Engineer: The site on this phage tail assembly protein mixes greasy side chains with charged and amide groups. How does a nanobody cover the former without stranding the latter away from water?

Target: MPKHTLAKEFSFEDQKITEINLDLDSLTGRDISEVKRQWAAEGNFSPMPSTDVDFCAMLAAKASNLPIELIQALPAKEYTKIAQAVSNFLNA

Starting nanobody: EVQLVESGGGLVQAGGFLRLSCELRGSTFKFTGIAWFRQAPGKEREFVAGMRFKPKYAEFVKGRFTISRDNAKSTVYLQMSSLKPEDTAIYFCARILPYARRFRESNVDYWGRGTQVTVSS

Computed backbone of the complex, before any changes:
């Protein structure tokens, strides 16, 4: 759960990664609120953010301490898997 | 335990140069966004330059400052040249939240103590 192993080595800005560590248990209600505020400030809205793939990806950036730009550059299958892990955590 | 330690400030004549350093301690430096803000007496703190992967500069910089990073030393540098008296301020180093795209004060989670830059005419 806390570690997501990528199907292939991923390169971003001349840096390589093979895994993403999601520290989901460290997320607080304040973290969710702050991410939601930033997400909304960029013009986004969902009636249920905990199921929104893009919102959950921003929480994944927080939980992994990786930049949102890196998360968004992942192959689509990896992006949605990571977002789903966050969504599952929030709705469990 | 997360600390941002600024150094390199001082007094310099107009037209001179300084290099500010910001070392991140107690946290992973790789992929971390670091920005410089400054605050002159009686003014609000304003963005100067920031870097996560590519440099970004405030408009007033106009090519006079260069930001760079050294991952081995966990340090971000601000090379300032063609300094003007208007650049006189306390310069603060700041860590930017990973999910934030913009270098704004509201996107800072840790601040350094600041280093004074004074430019005499």
């Amino acid at each position: 759960m806390p570690k997501h192993t990528l199907a292939k080595e991923f390169s971003f800005e001349d840096q390589k990664i093979t895994e993403i560590n999601l520290d989901l248990d460290s997320l607080t209600g304040r973290d969710i609120s702050e991410v939601k505020r930033q997400w909304a400030a960029e013009g986004n809205f969902s009636p249920m953010p905990s199921t929104d793939v893009d919102f959950c990806a921003m929480l994944a950036a927080k939980a992994s301490n990786l930049p949102i730009e890196l998360i968004q550059a992942l192959p689509a299958k990896e992006y949605t898997k990571i977002a789903q892990a966050v969504s599952n955590f929030l709705n469990a | 335990e997360v600390q941002l330690v600024e150094s390199g400030g001082g007094l310099v004549q107009a037209g001179g140069f300084l290099r500010l350093s910001c070392e991140l301690r107690g946290s992973t430096f790789k992929f971390t966004g670091i920005a410089w803000f400054r605050q002159a007496p009686g003014k609000e703190r304003e963005f100067v330059a920031g870097m996560r992967f590519k440099p970004k500069y405030a408009e007033f910089v106009k090519g006079r400052f260069t930001i760079s990073r050294d991952n081995a030393k966990s340090t971000v540098y601000l090379q300032m040249s063609s300094l003007k008296p208007e650049d006189t301020a306390i310069y603060f180093c700041a860590r930017i939240l990973p999910y934030a795209r913009r270098f704004r004060e509201s996107n800072v989670d840790y601040w350094g103590r600041g280093t004074q830059v004074t430019v005499s005419s």

Analyst: Every structure and binding effect here is predicted; none is measured. Numbering is sequential along each chain, with no antibody scheme. Edits always name binder residues, and each variant is compared with the reference, the best design so far.

Engineer: Which direction does binding move with R52S+P98Y?

Analyst: Sharply downward in the prediction, with no reliable pose. In the reference, CDR2's R52 forms a salt bridge with target E69, and CDR3's P98 sits against target A61 and N65. Serine removes the charge, and tyrosine may be too bulky.

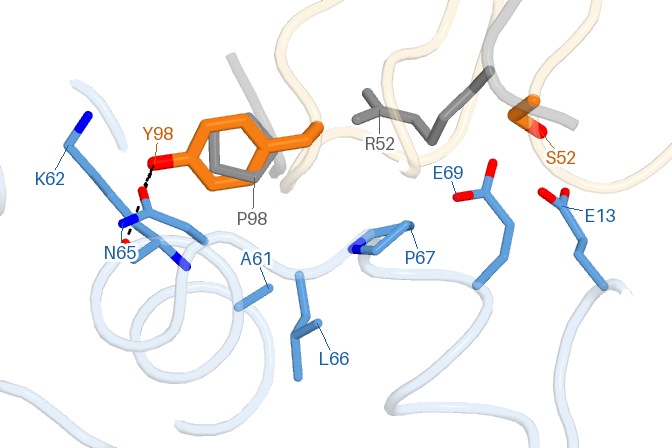
P98Y+R52S near target A61, N65, P67 and E69, with old side chains gray, new ones orange and target residues blue. Each close-up shows one of several predicted models, with close polar atoms joined by dashes; the discussion ignores those that don't recur across predictions.

Engineer: Does F31T+Y99L keep, gain or lose binding?

Analyst: It is expected to lose heavily, and its placement is uncertain. CDR1's F31 covers target I17, L66, P67 and L70, while CDR3's Y99 lies against target V35, Q38, M58 and K62. Smaller side chains plausibly leave both patches underfilled.

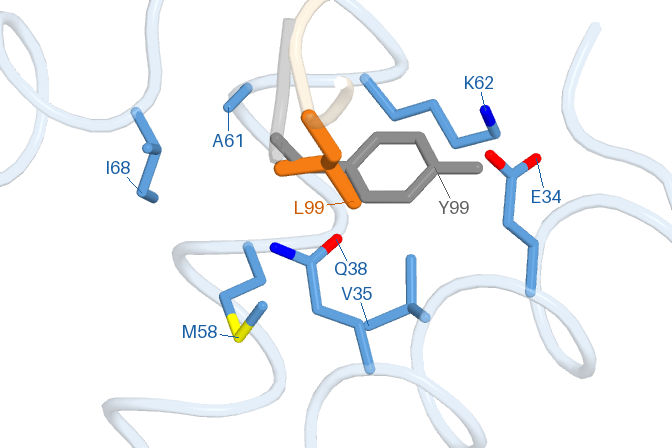
Y99L near target V35, Q38, M58 and K62.

Engineer: Is F31Y+F53G+K54W+R101I favourable?

Analyst: Neutral, as modelled. Y31 adds target F12 to the old contacts. G53 gives up ring packing but hydrogen-bonds to target E13 through its backbone, and W54 meets target E69. I101 trades a hydrogen bond to target Q72 for contact with target E42 and M58. New salt bridges elsewhere may help offset the losses.

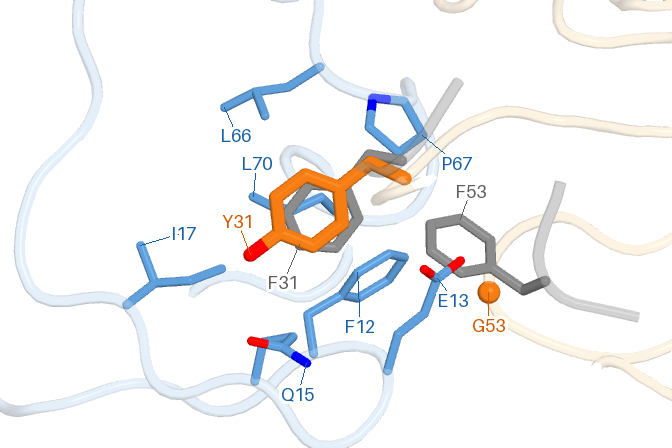
F31Y+F53G near target F12, E13, L66 and P67.

Engineer: Should K30D+I96M+L97A+S106E improve the binder?

Analyst: No, expect no meaningful change. D30 still touches target Q15 but loses lysine's hydrogen bond, and the other new residues make no lasting contact. Binder T28 gains a hydrogen bond to target N65 and binder D109 pairs with target K62, perhaps compensating.

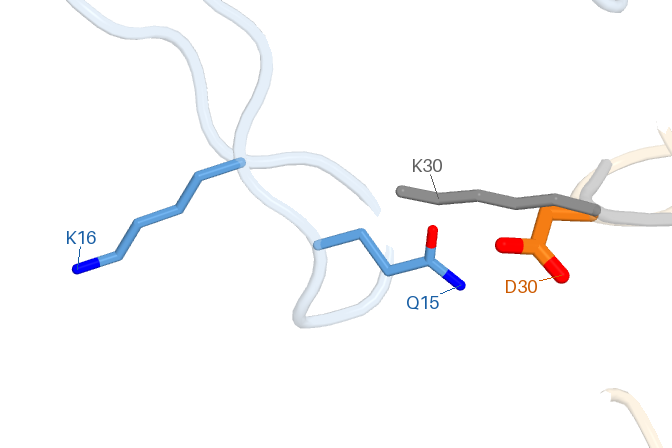
K30D near target Q15 and K16.

Engineer: Which way does L97A+A100S move binding?

Analyst: Strongly upward in the prediction, making this the reference. In CDR3, A100 only grazes target Q38, whereas serine's hydroxyl hydrogen-bonds to that amide. Binder S106's backbone also bonds to it, and binder F31 and F53 extend their contacts. Position 97 stays off the target, so serine is the likelier cause, though it is not isolated.

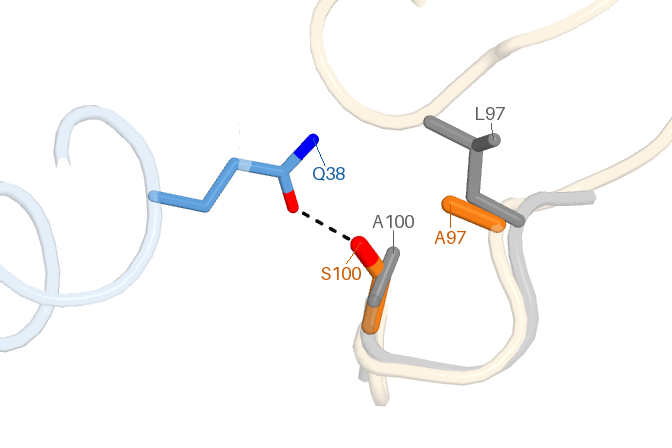
A100S+L97A with target Q38.

Engineer: Does K30T+Y99D keep, gain or lose binding?

Analyst: A large loss is expected. D99 gains a salt bridge with target K62 but leaves target Q38, as does binder S106, and T30 loses the hydrogen bond to target Q15. A charge pair seems poor payment for a ring beside hydrophobic residues.

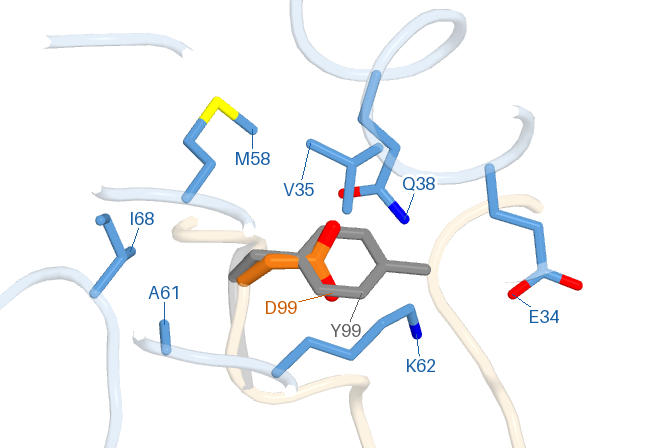
Y99D near target V35, Q38, M58 and K62.

Engineer: Is T28S+K30T+R52S+R95T a favourable change?

Analyst: No, it is predicted to be unfavourable. S52 leaves target P67, T30 again lacks the bond to target Q15, and S28 changes little. T95 removes a positive charge near target K62, but any relief is apparently outweighed.

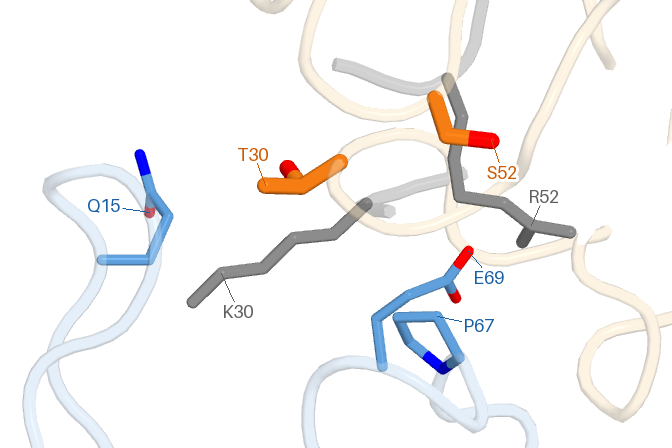
K30T+R52S near target Q15, P67 and E69.

Engineer: Should we expect improvement from F53L+P98A?

Analyst: No, expect a steep decline. L53 keeps target F12 and E13 but loses P67 and E69. A98 retains the backbone hydrogen bond to target I68 but loses target A61. Proline may supply both fit and loop rigidity.

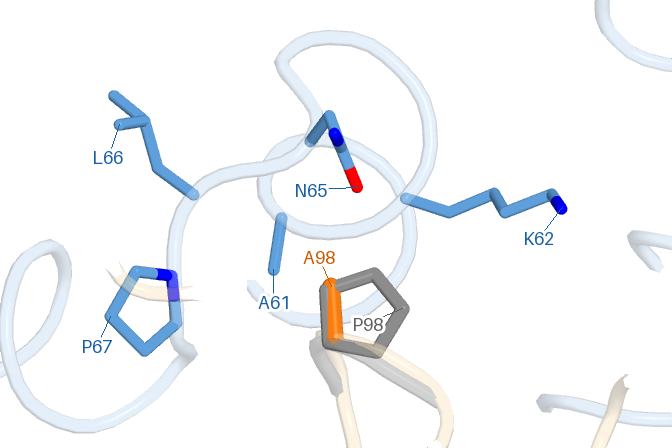
P98A near target A61, N65 and P67.

Engineer: Where does binding go with R52I+P98D+R102Q+S106D?

Analyst: Far downward, in a different predicted pose. I52 now meets target N65, and D98 meets target K16. The salt bridge from R102 to target E42 and the bond from S106 to target Q38 both disappear. The shift obscures individual effects.

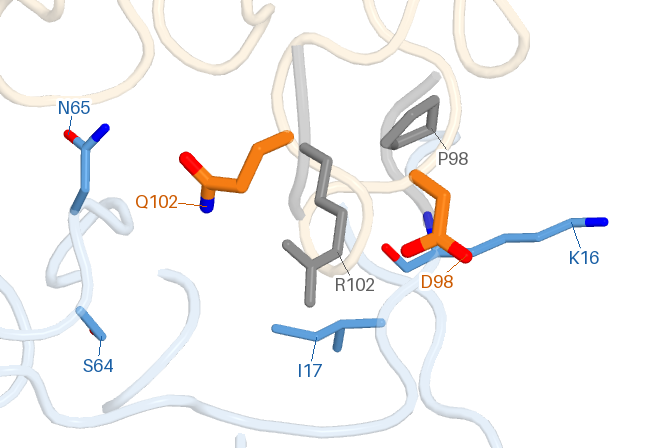
P98D+R102Q near target K16 and N65, with the old binder laid onto the new pose.

Engineer: Does K30D+S100G keep, gain or lose binding?

Analyst: It is likely to lose a great deal. D30 leaves target Q15, and glycine drops the hydrogen bond to target Q38. K30D appeared in an earlier neutral variant, which casts suspicion on the missing hydroxyl or a looser loop.

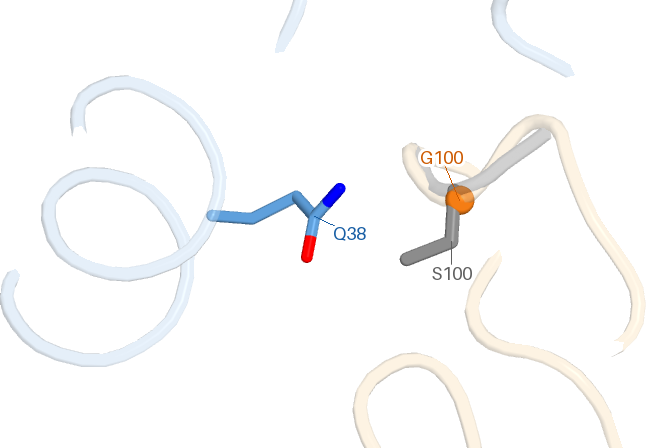
S100G with target Q38.

Engineer: Is F53I+S100Y favourable?

Analyst: No, it is computed to be very unfavourable, without a dependable pose. Isoleucine replaces a flat ring against target F12 and P67, and tyrosine may not fit where serine meets target Q38.

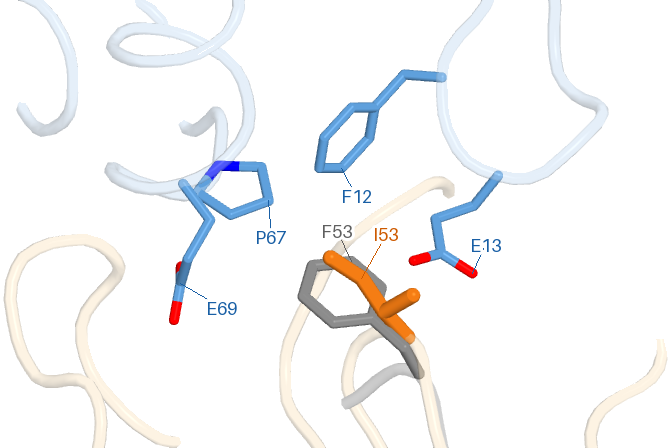
F53I near target F12, E13, P67 and E69.

Engineer: Would F31I+R52L+P98I+Y99L improve the binder?

Analyst: No, expect a large decline and no settled arrangement. Side chains touching target L66, P67, A61 and M58 all become branched and aliphatic. Greasiness alone seems unable to replace their shapes.

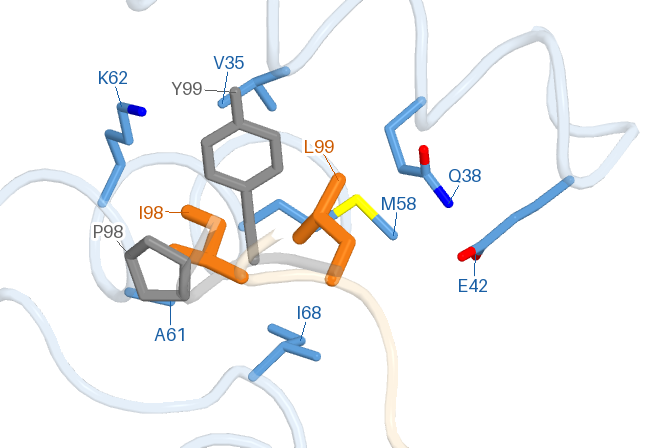
Y99L+P98I near target V35, M58, A61 and K62.

Engineer: Which direction for K30F+F53H+Y99W+R102K?

Analyst: Steeply downward in the prediction. F30 cannot offer lysine's hydrogen bond to target Q15, and W99 may crowd the space by target V35 and M58. With no trustworthy pose, contacts cannot settle the cause.

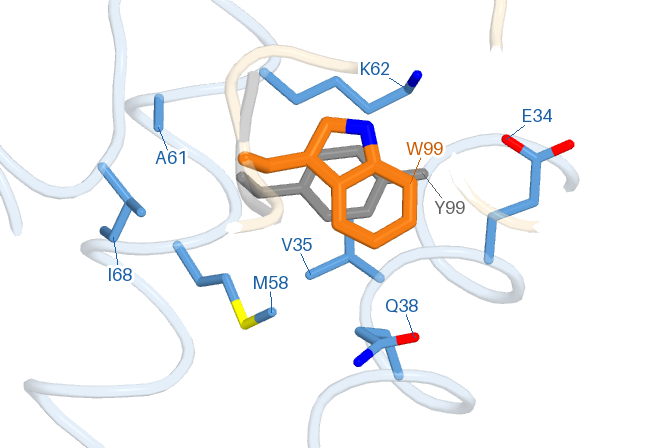
Y99W near target V35, Q38 and M58.

Engineer: Does F53S+Y99T keep, gain or lose binding?

Analyst: A major loss is expected. S53 hydrogen-bonds to target E13 and T99 to target Q38, but target F12, P67 and V35 lose their contact with these positions. Binder S100 and S106 also release target Q38. The new bonds apparently cannot replace the rings.

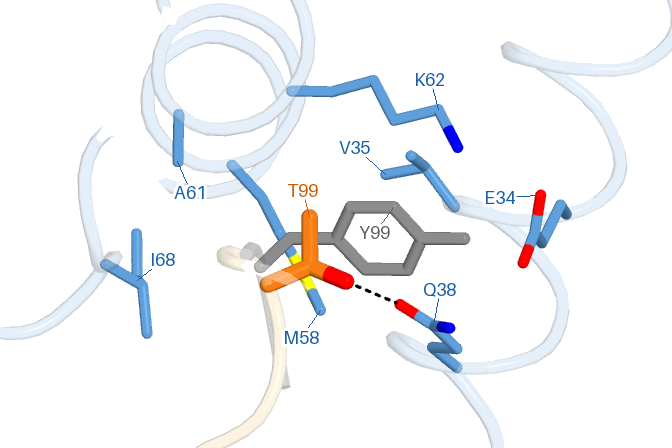
Y99T near target V35, Q38, M58 and K62.

Engineer: Is R52N+Y99R a favourable change?

Analyst: No, it is predicted to be strongly unfavourable, and the pose is unresolved. Asparagine may not reach target P67, and arginine would bring positive charge beside target K62.

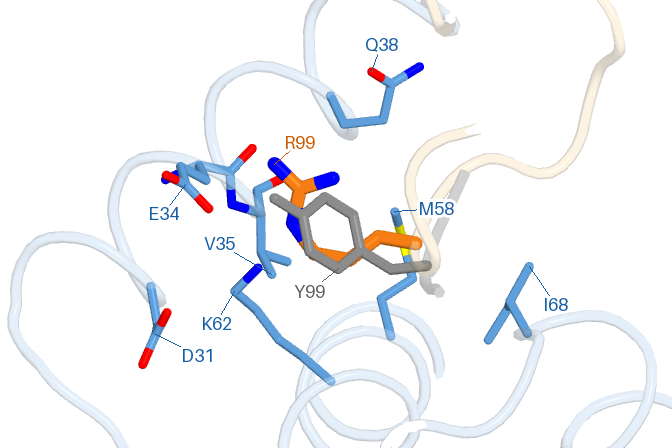
Y99R near target V35, M58 and K62.

Engineer: Should R101H+S106Q improve things?

Analyst: No, expect a decline. Q106 preserves the backbone bond to target Q38. H101 still touches target E69 but loses target I68 and the hydrogen bond to target Q72, probably because it is shorter.

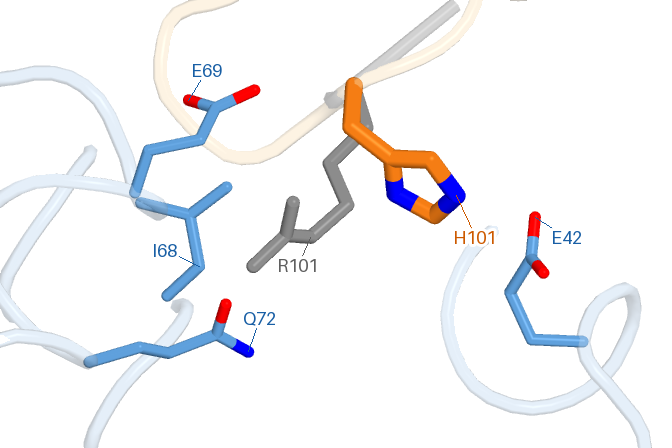
R101H near target I68, E69 and Q72.

Engineer: Which way does binding move with S27T+F31W+T32S+S100T?

Analyst: Upward in the prediction, so this becomes the reference. The larger W31 ring adds target E13 and I17 to its contacts. T27 and binder R95 gain hydrogen bonds to target N65, while S32 stays off the target. T100 rests against target Q38 without serine's bond, and binder S106 loses its own. Broader CDR1 contact plausibly helps, but no edit is isolated.

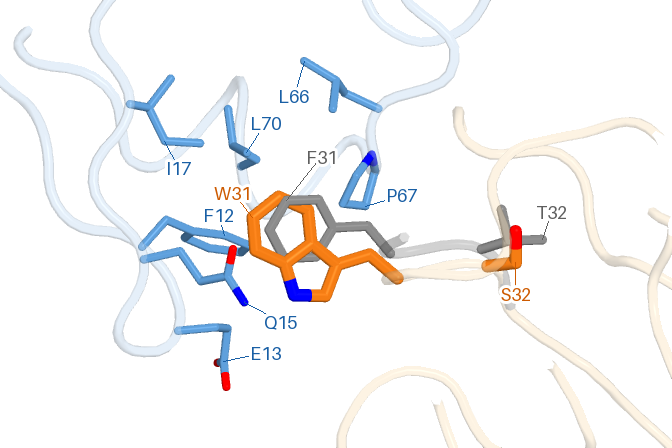
F31W+T32S near target F12, E13, I17 and L66.

Engineer: Does Y99F+R101L+R102I+D109G keep, gain or lose binding?

Analyst: It is likely to lose substantially. F99 keeps tyrosine's contacts and adds target E34 and A61, while I102 meets target E42 and G109 makes no contact. However, L101 loses the bond to target Q72, and binder T27 and R95 release target N65. Lost polar bonds may matter, but tyrosine's hydroxyl cannot be singled out.

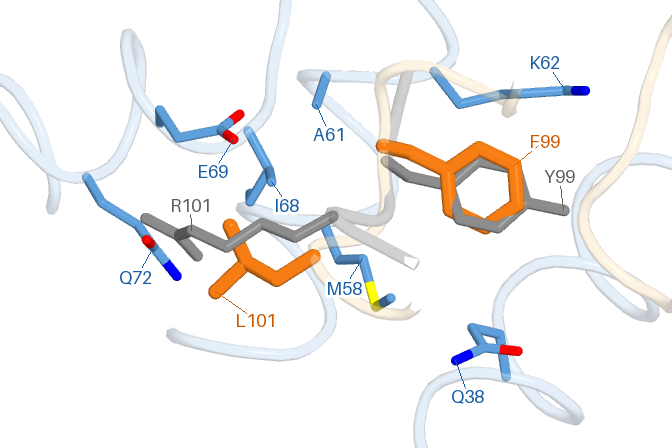
Y99F+R101L near target Q38, M58, E69 and Q72.

Engineer: Which design is best overall?

Analyst: The one carrying S27T+F31W+T32S+L97A+A100T. It is predicted to bind far better than the start, with a confidently modelled interface.

Final nanobody: EVQLVESGGGLVQAGGFLRLSCELRGTTFKWSGIAWFRQAPGKEREFVAGMRFKPKYAEFVKGRFTISRDNAKSTVYLQMSSLKPEDTAIYFCARIAPYTRRFRESNVDYWGRGTQVTVSS

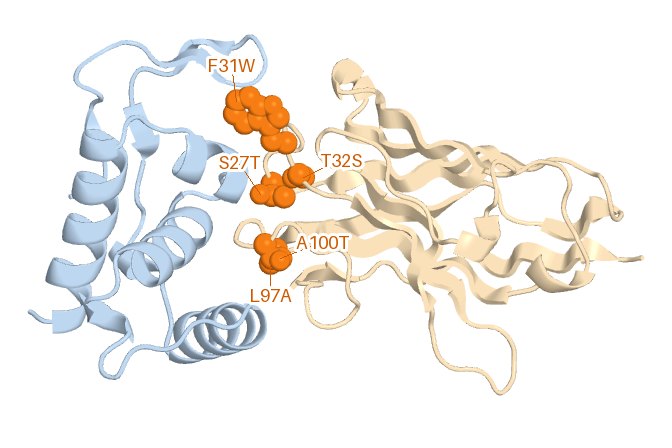
The final complex, with the target pale blue, the binder pale orange and side chains that differ from the start as orange spheres.

Engineer: So what does this target want from a binder?

Analyst: The predictions favour a large aromatic at binder position 31, over target F12, I17, L66, P67 and L70, with binder F53 alongside. They favour binder P98 against target A61 and N65, and binder Y99 across target V35, Q38, M58 and K62. Every variant replacing either of those two fares far worse, though always with other edits.

Around that core, they favour serine or threonine at binder position 100 beside target Q38, and binder R52 by target P67 and E69. Hydrogen bonds run from binder K30 to target Q15, binder T27 and R95 to target N65, and binder R101 to target Q72. Positions 30, 53 and 101 can change in neutral variants where other contacts appear.

The predictions argue against shrinking the ring at 31, putting charge at 98 or 99, using glycine or a bulky ring at 100, and trading close aromatic packing for a lone polar bond.